A protein surface that mixes exposed hydrocarbon with charged groups poses a double problem. A binder has to cover the greasy part closely while compensating any polar groups that it takes out of water. The target here, a response regulator from an unclassified Cyanobium (possibly one domain of it), offered such a site, with leucines and an isoleucine lying among acidic and basic side chains.

Target sequence: MSGHQKHLSVAVVDDDPRIRELLALELADLGSTATVYASAEELLVDPQCPGFDLLLLDLVLPGIDGFKALQRLRAKGHQGQIVIISANWNLGRSQQLIAAGANDYIVKTSLLEQLPELLANLLPGLKPCPGQERALQSA

Starting design, a 91-residue minibinder: DREERREARRVLRKFWKDYFRFLDLAKEADEDGKDLESVLEKLRDLAKEMKEFLNSNDSDDDRFRQLLEEFASMVEDELDILERRYERRQQ

Here is the predicted structure of the unmutated complex.
């Protein structure tokens, strides 16, 4: 699998099969590889789970919801980026999710618009980290 | 072809944004017992716009056209569900 280092591996968890397909096609168009899951349970038991660069995790899921899934992932030591996606904006929920270890909280209405920058921030060498950006500005 | 992909992606993002915004409005109206008809009209207009785009954009048969067709089908299925629910409440 010699190409994995050039493309982000992304897990998408959403209980709507058409949303999963839409996101997978959009991610492929942006140069990433998507693996889709209908439930958090399927993701949590998959041996591939620790290897994903990014988890796009729907907040509202049947069974284990996105908040509980986030907690379980971080409790198990998952190191990858976890972004919660939701149909609705909620500031208190956003803060709650970040405190529980989510890297971001994105409303579905803006998700496709934000996706290219989200992926670009995860690629090594494509964007400077905050310290590198500060050093470039001071020169 | 690259420019076509950029334009098609912009259109997908517009349809995606409108769809989820209208679903959110529909959920709020349904929960509050408010008039659902204005949101249904927005969803009908969206479905019509998507069909018109697909009919007028007869480019190639790449994955992006397939994605738009499936998205349009999803919008129509959801609209059917909401319309049936609204009609039952009026009876």
């Amino acid at each position: 699998m010699s190409g994995h280092q050039k493309h982000l591996s992304v897990a998408v968890v959403d209980d709507d099969p058409r949303i999963r397909e839409l996101l997978a096609l959009e991610l492929a168009d942006l140069g990433s590889t998507a693996t889709v899951y209908a439930s958090a349970e399927e993701l949590l038991v998959d041996p591939q789970c620790p290897g994903f660069d990014l988890l796009l995790l729907d907040l509202v899921l049947p069974g284990i919801d996105g908040f509980k899934a986030l907690q379980r992932l971080r409790a198990k030591g998952h190191q990858g980026q976890i972004v919660i996606i939701s149909a609705n904006w909620n500031l208190g929920r956003s803060q709650q999710l970040i405190a529980a270890g989510a890297n971001d909280y994105i409303v579905k209405t803006s998700l496709l618009e934000q996706l290219p920058e989200l992926l670009a921030n995860l690629l090594p060498g494509l964007k400077p980290c905050p310290g590198q950006e500060r050093a470039l500005q001071s020169a | 072809d690259r420019e076509e992909r950029r334009e098609a992606r912009r259109v997908l993002r517009k349809f995606w944004k409108d769809y989820f915004r209208f679903l959110d409005l529909a959920k709020e109206a349904d929960e509050d017992g408010k008039d659902l008809e204005s949101v249904l009209e927005k969803l009908r207009d969206l479905a019509k716009e998507m069909k018109e785009f697909l009919n007028s954009n007869d480019s190639d048969d790449d994955r992006f056209r397939q994605l738009l067709e499936e998205f349009a089908s999803m919008v129509e299925d959801e609209l059917d569900i909401l319309e049936r629910r609204y009609e039952r409440r009026q009876q």

All structures were modelled, and every statement about binding is a prediction drawn from a computed interface score, with nothing measured.

The binder met the target through helices 1 and 3. Together they covered the target's Ile19, Leu22, Leu23, Leu25 and Leu112, and formed salt bridges to its Arg18, Glu26 and Asp29.

## Mutant 1: position 16

Changing tryptophan 16 to phenylalanine, in binder helix 1, was predicted to be deleterious. The tryptophan had lain against the target's Ile19, Leu22, Leu23 and Leu112 and hydrogen-bonded to the backbone of Lys108. Phenylalanine is smaller and lacks the indole NH, so it probably could not fill both roles, although the mutant could not be placed reliably on the target.

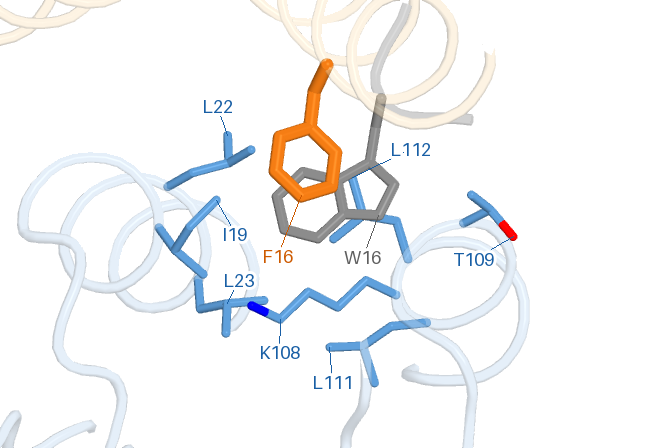
Tryptophan 16 to phenylalanine near target Ile19, Leu22, Leu23, Lys108 and Leu112, with the old side chain gray, the new one orange and target residues blue. Only one of the repeated predictions is pictured each time, with dashes for its possible hydrogen bonds; the discussion ignores those that don't recur across predictions.

## Mutant 2: position 9

Predicted binding was reduced by changing arginine 9 to tyrosine, also in helix 1. The arginine had formed a salt bridge with the target's Asp29, which an uncharged phenol cannot do. That loss was a plausible cause, but the model gave no dependable binding geometry to inspect.

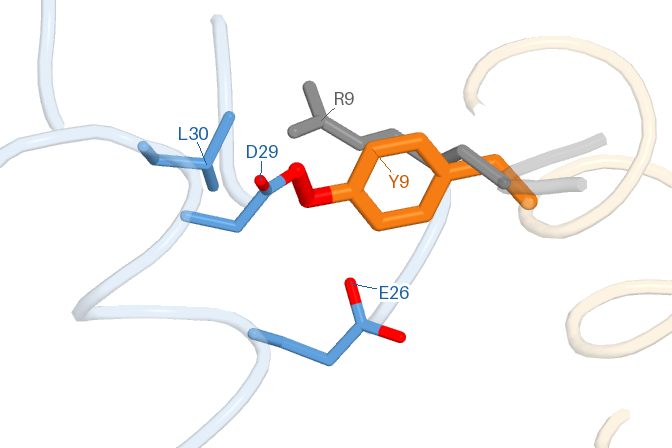
Arginine 9 to tyrosine beside target Glu26, Asp29 and Leu30.

## Mutant 3: positions 17, 27 and 67

Lysine 17 to asparagine, lysine 27 to tyrosine and leucine 67 to phenylalanine were together predicted to destabilize the complex severely. In helix 1, Lys17 had only grazed the target's Thr109 and Glu113, and Lys27 its Asn88. Leu67, in helix 3, had rested on target Leu22 and Leu25. With three substitutions and an uncertain placement, no single one could be blamed.

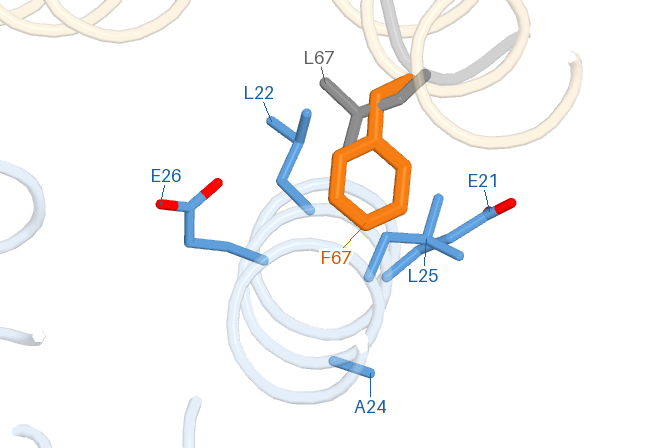
Leucine 67 to phenylalanine, overlaid on the earlier design's pose, near target Glu21, Leu22 and Leu25.

## Mutant 4: position 20

The substitution of phenylalanine 20 to methionine, in helix 1, was far inferior by the score. The ring had contacted the target's Ile19, Lys108 and Thr109, and the mutant found no convincing way to dock. Methionine is also hydrophobic, so the result suggested a need for a broad, rigid ring.

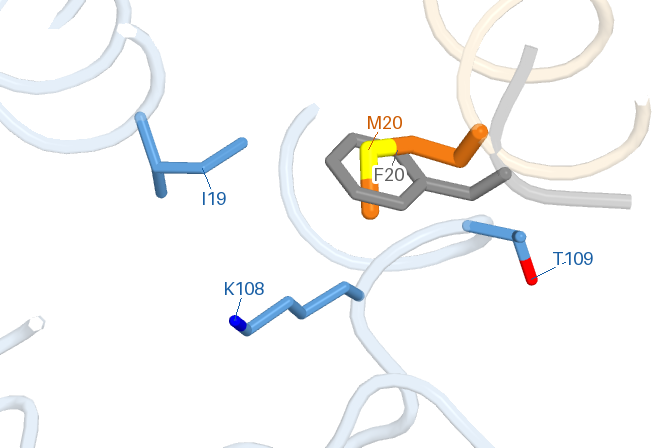
Phenylalanine 20 to methionine beside target Ile19, Lys108 and Thr109.

## Mutant 5: position 67

Leucine 67 to tyrosine, in helix 3, was predicted to be deleterious. The tyrosine kept the contacts with target Leu22 and Leu25 and added Glu21, so lost contacts did not explain the result. A bulky polar ring may have fitted these leucines less well than an aliphatic side chain.

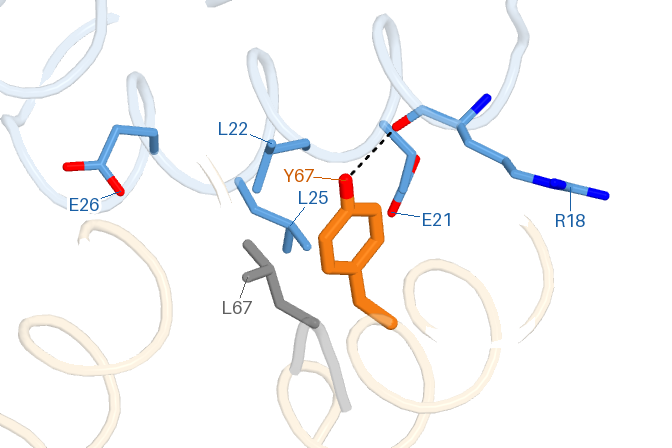
Leucine 67 to tyrosine near target Arg18, Glu21, Leu22, Leu25 and Glu26.

## Mutant 6: position 16

With tryptophan 16 changed to serine, predicted binding was reduced. No trustworthy complex emerged, but serine is much too short to cover the target's Ile19, Leu22, Leu23 and Leu112 as the indole had. Since phenylalanine had also fallen short, this position seemed to need tryptophan's size, its hydrogen bond, or both.

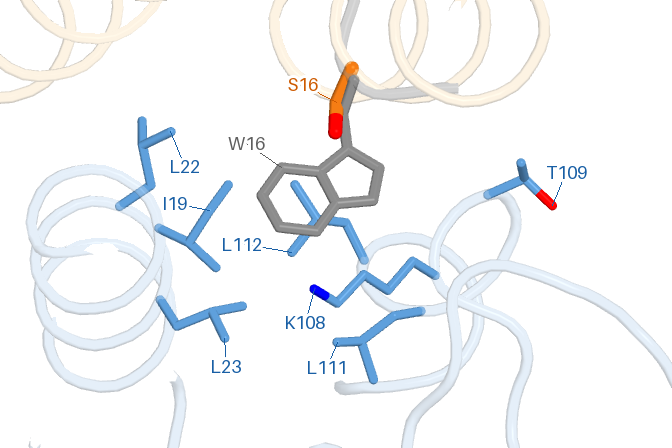
Tryptophan 16 to serine, overlaid on the earlier design's pose, near target Ile19, Leu22, Leu23, Lys108 and Leu112.

## Mutant 7: position 70

Glutamate 70 to alanine, in helix 3, was predicted to be beneficial. The glutamate had sat close to the target's Glu21, bringing two negative charges together. Alanine removed that pairing and lay against target Arg18, so relief of repulsion was the likely reason. This mutant became the best design so far.

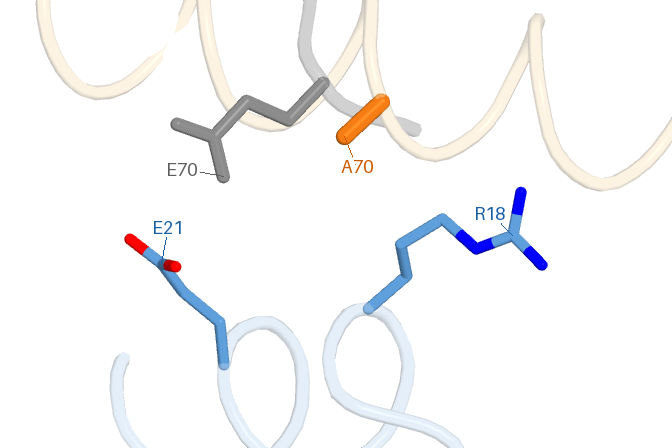
Glutamate 70 to alanine beside target Arg18 and Glu21.

## Mutant 8: position 64

Predicted binding was essentially unchanged by phenylalanine 64 to tyrosine, in helix 3. The phenylalanine had made no consistent target contact, whereas tyrosine touched Leu25 and hydrogen-bonded to Asp29. Binder Trp16 and Arg63 also gained contacts, with Lys108 and Leu25 respectively.

However, binder Trp16, Phe20 and Phe71 lost their respective contacts with target Leu23, Ile19 and Leu22. The gains and losses may have cancelled, and the substitution was not kept.

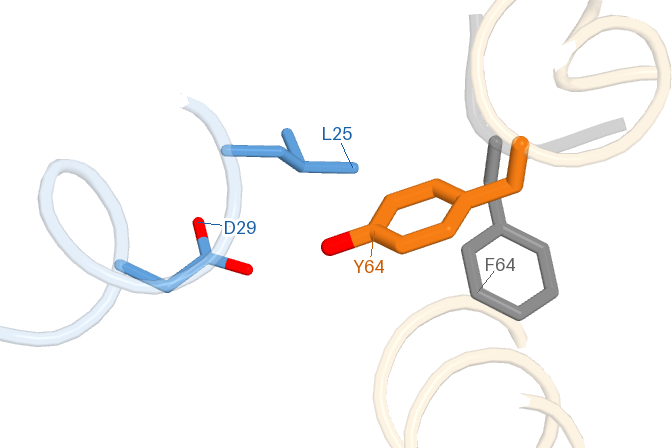
Phenylalanine 64 to tyrosine beside target Leu25 and Asp29.

## Mutant 9: position 74

Methionine 74 to lysine, in helix 3, was predicted to stabilize the complex. Like methionine, lysine laid its hydrocarbon chain against the target's Arg18 and Ile19, but its amino group also formed a salt bridge with Asp16 in a target loop. That bridge apparently outweighed the nearby positive charge of Arg18. Lys74 joined Ala70 in the best design so far.

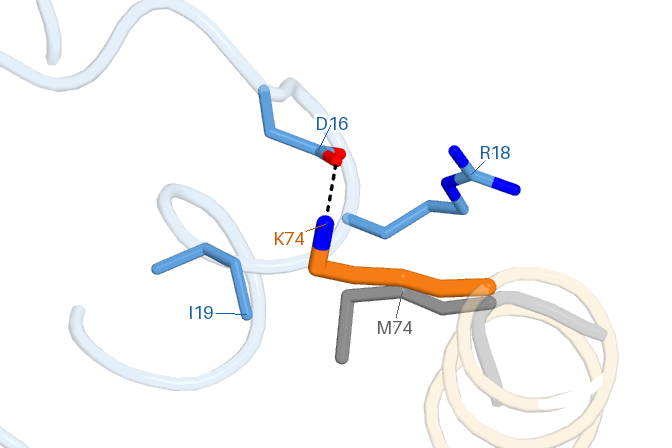
Methionine 74 to lysine beside target Asp16, Arg18 and Ile19.

## Mutant 10: position 20

Phenylalanine 20 to tyrosine was predicted to be neutral. The ring stayed on target Lys108 and Thr109 while exchanging Ile19 for Ala87, and binder Trp16 gained packing against Lys108. Set beside the methionine result, this supported a preference for an aromatic ring. Phe20 was retained.

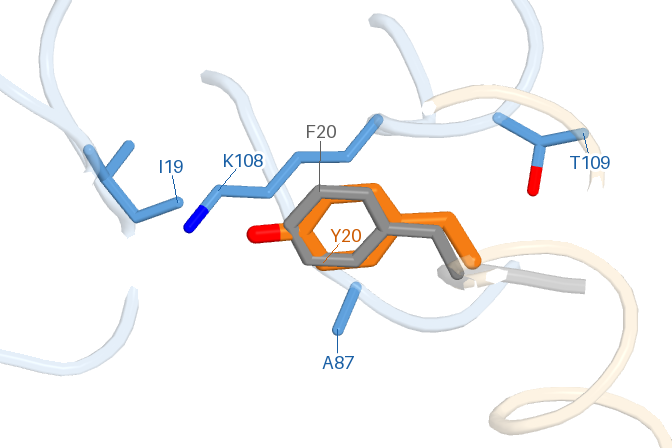
Phenylalanine 20 to tyrosine near target Ile19, Ala87, Lys108 and Thr109.

## Mutant 11: positions 60, 64 and 71

Predicted binding was sharply reduced by combining aspartate 60 to threonine, phenylalanine 64 to tyrosine and phenylalanine 71 to tryptophan. Position 60, in a binder loop, had no regular target contact before or after. In helix 3, Tyr64 pressed more fully on target Leu25, and the ring at 71 moved from Leu22 to Ile19. Binder Trp16 and Phe20 picked up Lys108 and Ala87 respectively. Because Tyr64 had been neutral earlier, Trp71 was a suspect, but this mutant could not isolate it.

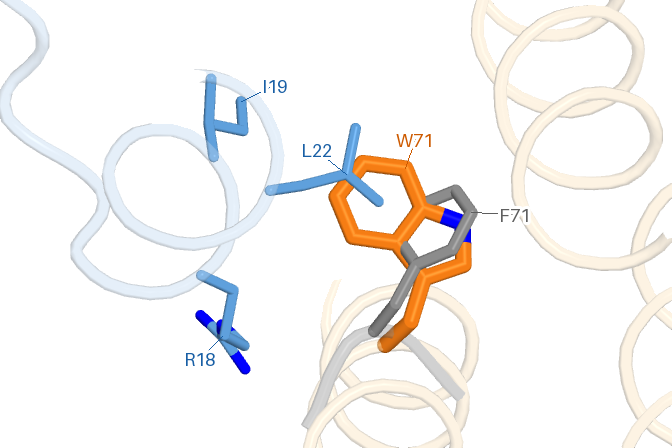
Phenylalanine 71 to tryptophan near target Arg18, Ile19 and Leu22.

## Mutant 12: positions 13, 27 and 67

Arginine 13 to histidine, lysine 27 to arginine and leucine 67 to isoleucine together gave a mutant that was superior by the score. In helix 1, His13 replaced a salt bridge to target Glu26 with a hydrogen bond and still touched Leu112, while Arg27 lay against Asn88 as lysine had. In helix 3, Leu67 had by then been contacting target Glu21 and Leu25, and isoleucine reached Leu22 as well.

The branched side chain may have fitted better, but the credit could not be divided. All three substitutions entered the best design so far.

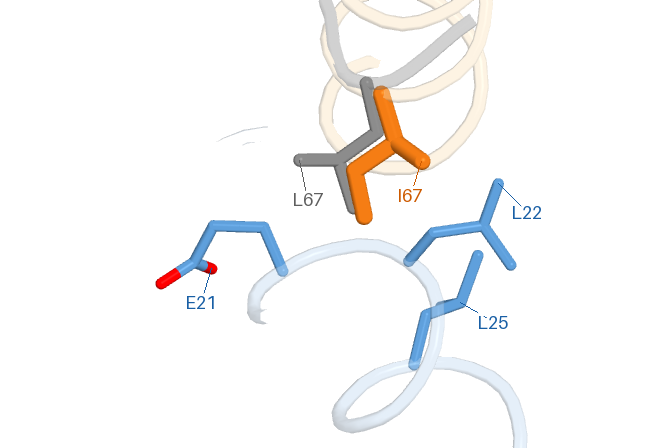
Leucine 67 to isoleucine beside target Glu21, Leu22 and Leu25.

## Mutant 13: position 13

Reverting histidine 13 to arginine left predicted binding about the same. The salt bridge to target Glu26 returned in place of the hydrogen bond, and contact with Leu112 persisted. Either partner for Glu26 seemed adequate, which pointed to Arg27, Ile67 or both as the source of the preceding gain. His13 stayed.

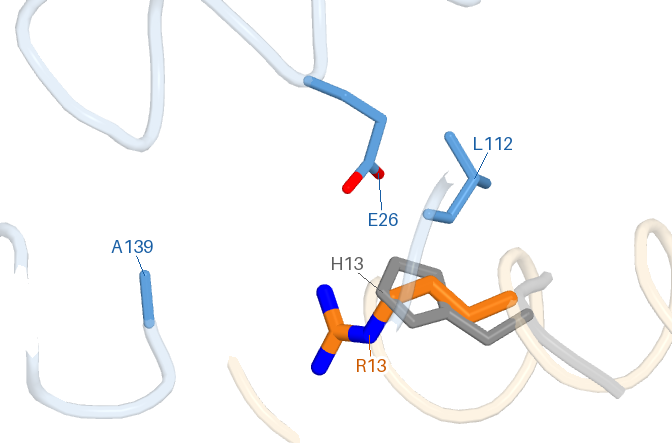
Histidine 13 to arginine near target Glu26 and Leu112.

## Mutant 14: position 20

In this newer background, phenylalanine 20 to tyrosine was comparable by the score. Both rings rested on target Lys108 and Thr109, and the hydroxyl found no new partner. The substitution was not carried forward.

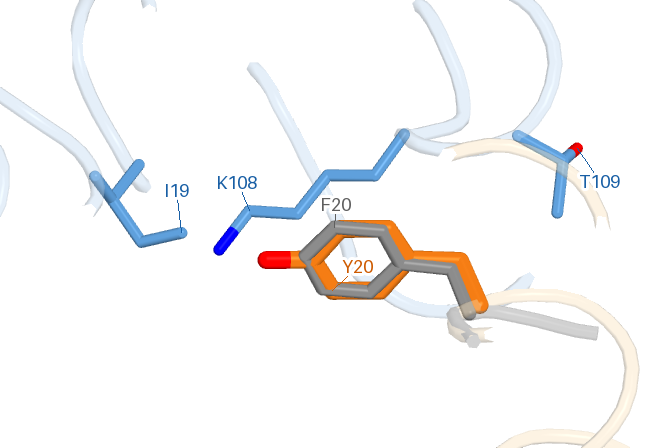
Phenylalanine 20 to tyrosine beside target Ile19, Lys108 and Thr109.

## Mutant 15: position 71

On its own, phenylalanine 71 to tryptophan was predicted to be strongly deleterious. The ring still touched target Leu22, but further along helix 3, binder Lys74 lost contact with Ile19 and Asp77 lost its salt bridge to Arg18. The larger indole probably disturbed the seating of the helix.

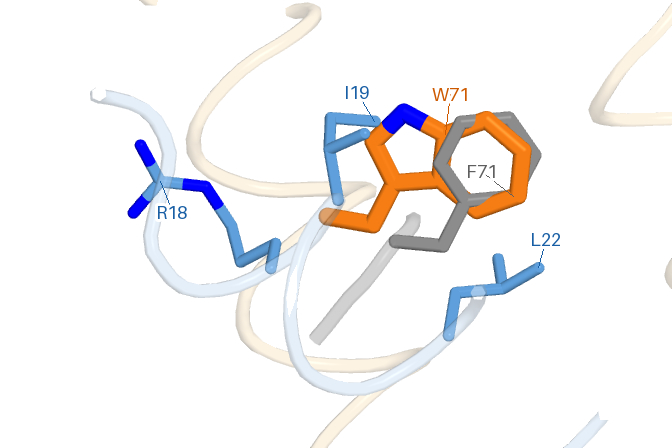
Phenylalanine 71 to tryptophan beside target Arg18, Ile19 and Leu22.

## Mutant 16: positions 20, 34 and 71

Phenylalanine 20 to tyrosine, lysine 34 to glutamate and phenylalanine 71 to tryptophan were jointly predicted to destabilize the complex greatly. Tyr20 kept target Lys108 and Thr109, and binder loop position 34 remained without a lasting contact. Trp71 added target Ile19 to Leu22, and binder Lys17 gained contact with Glu113. These contacts did not explain the decline, but Trp71 was the likeliest cause, given its effect alone.

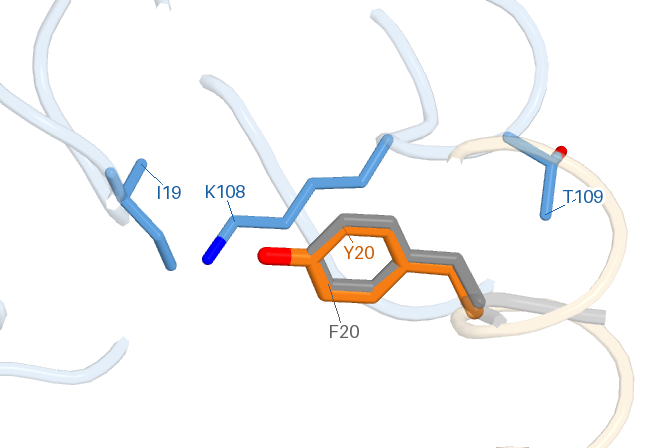
Phenylalanine 20 to tyrosine near target Ile19, Lys108 and Thr109.

## The resulting design

The best design overall was mutant 12, which carried His13, Arg27, Ile67, Ala70 and Lys74. It was far superior to the starting design by the score, and its interface was modelled with confidence.

Final sequence: DREERREARRVLHKFWKDYFRFLDLAREADEDGKDLESVLEKLRDLAKEMKEFLNSNDSDDDRFRQILEAFASKVEDELDILERRYERRQQ

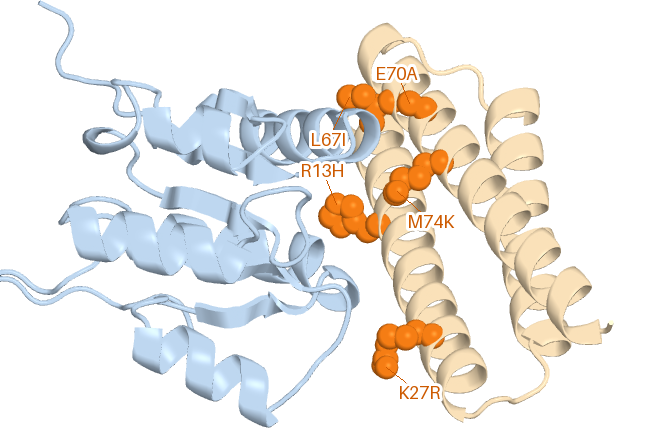
The whole final complex, with the target pale blue, the binder pale orange and side chains that differ from the start shown as orange spheres.

## What the predictions favored

On binder helix 1, the predictions favored tryptophan at 16, covering the target's Ile19, Leu22, Leu23, Leu111 and Leu112 and hydrogen-bonding to the Lys108 backbone. Position 20 needed an aromatic ring, phenylalanine or tyrosine, against target Lys108 and Thr109. On helix 3, they favored phenylalanine at 71 over target Leu22, and an aliphatic side chain at 67 over Leu22 and Leu25.

Around this core, the target's acidic residues called for complementary partners: binder Arg9 for Asp29, histidine or arginine at 13 for Glu26, and Lys74 for Asp16. Small, uncharged Ala70 suited the space near target Glu21. Binder Asp77 paired with Arg18, Lys17 with Glu113 and Arg63 with Glu21, though none of these pairs was tested alone.

The predictions argued against smaller side chains at binder position 16, methionine at 20, tyrosine at 9, aromatic bulk at 67, a negative charge at 70 and tryptophan at 71.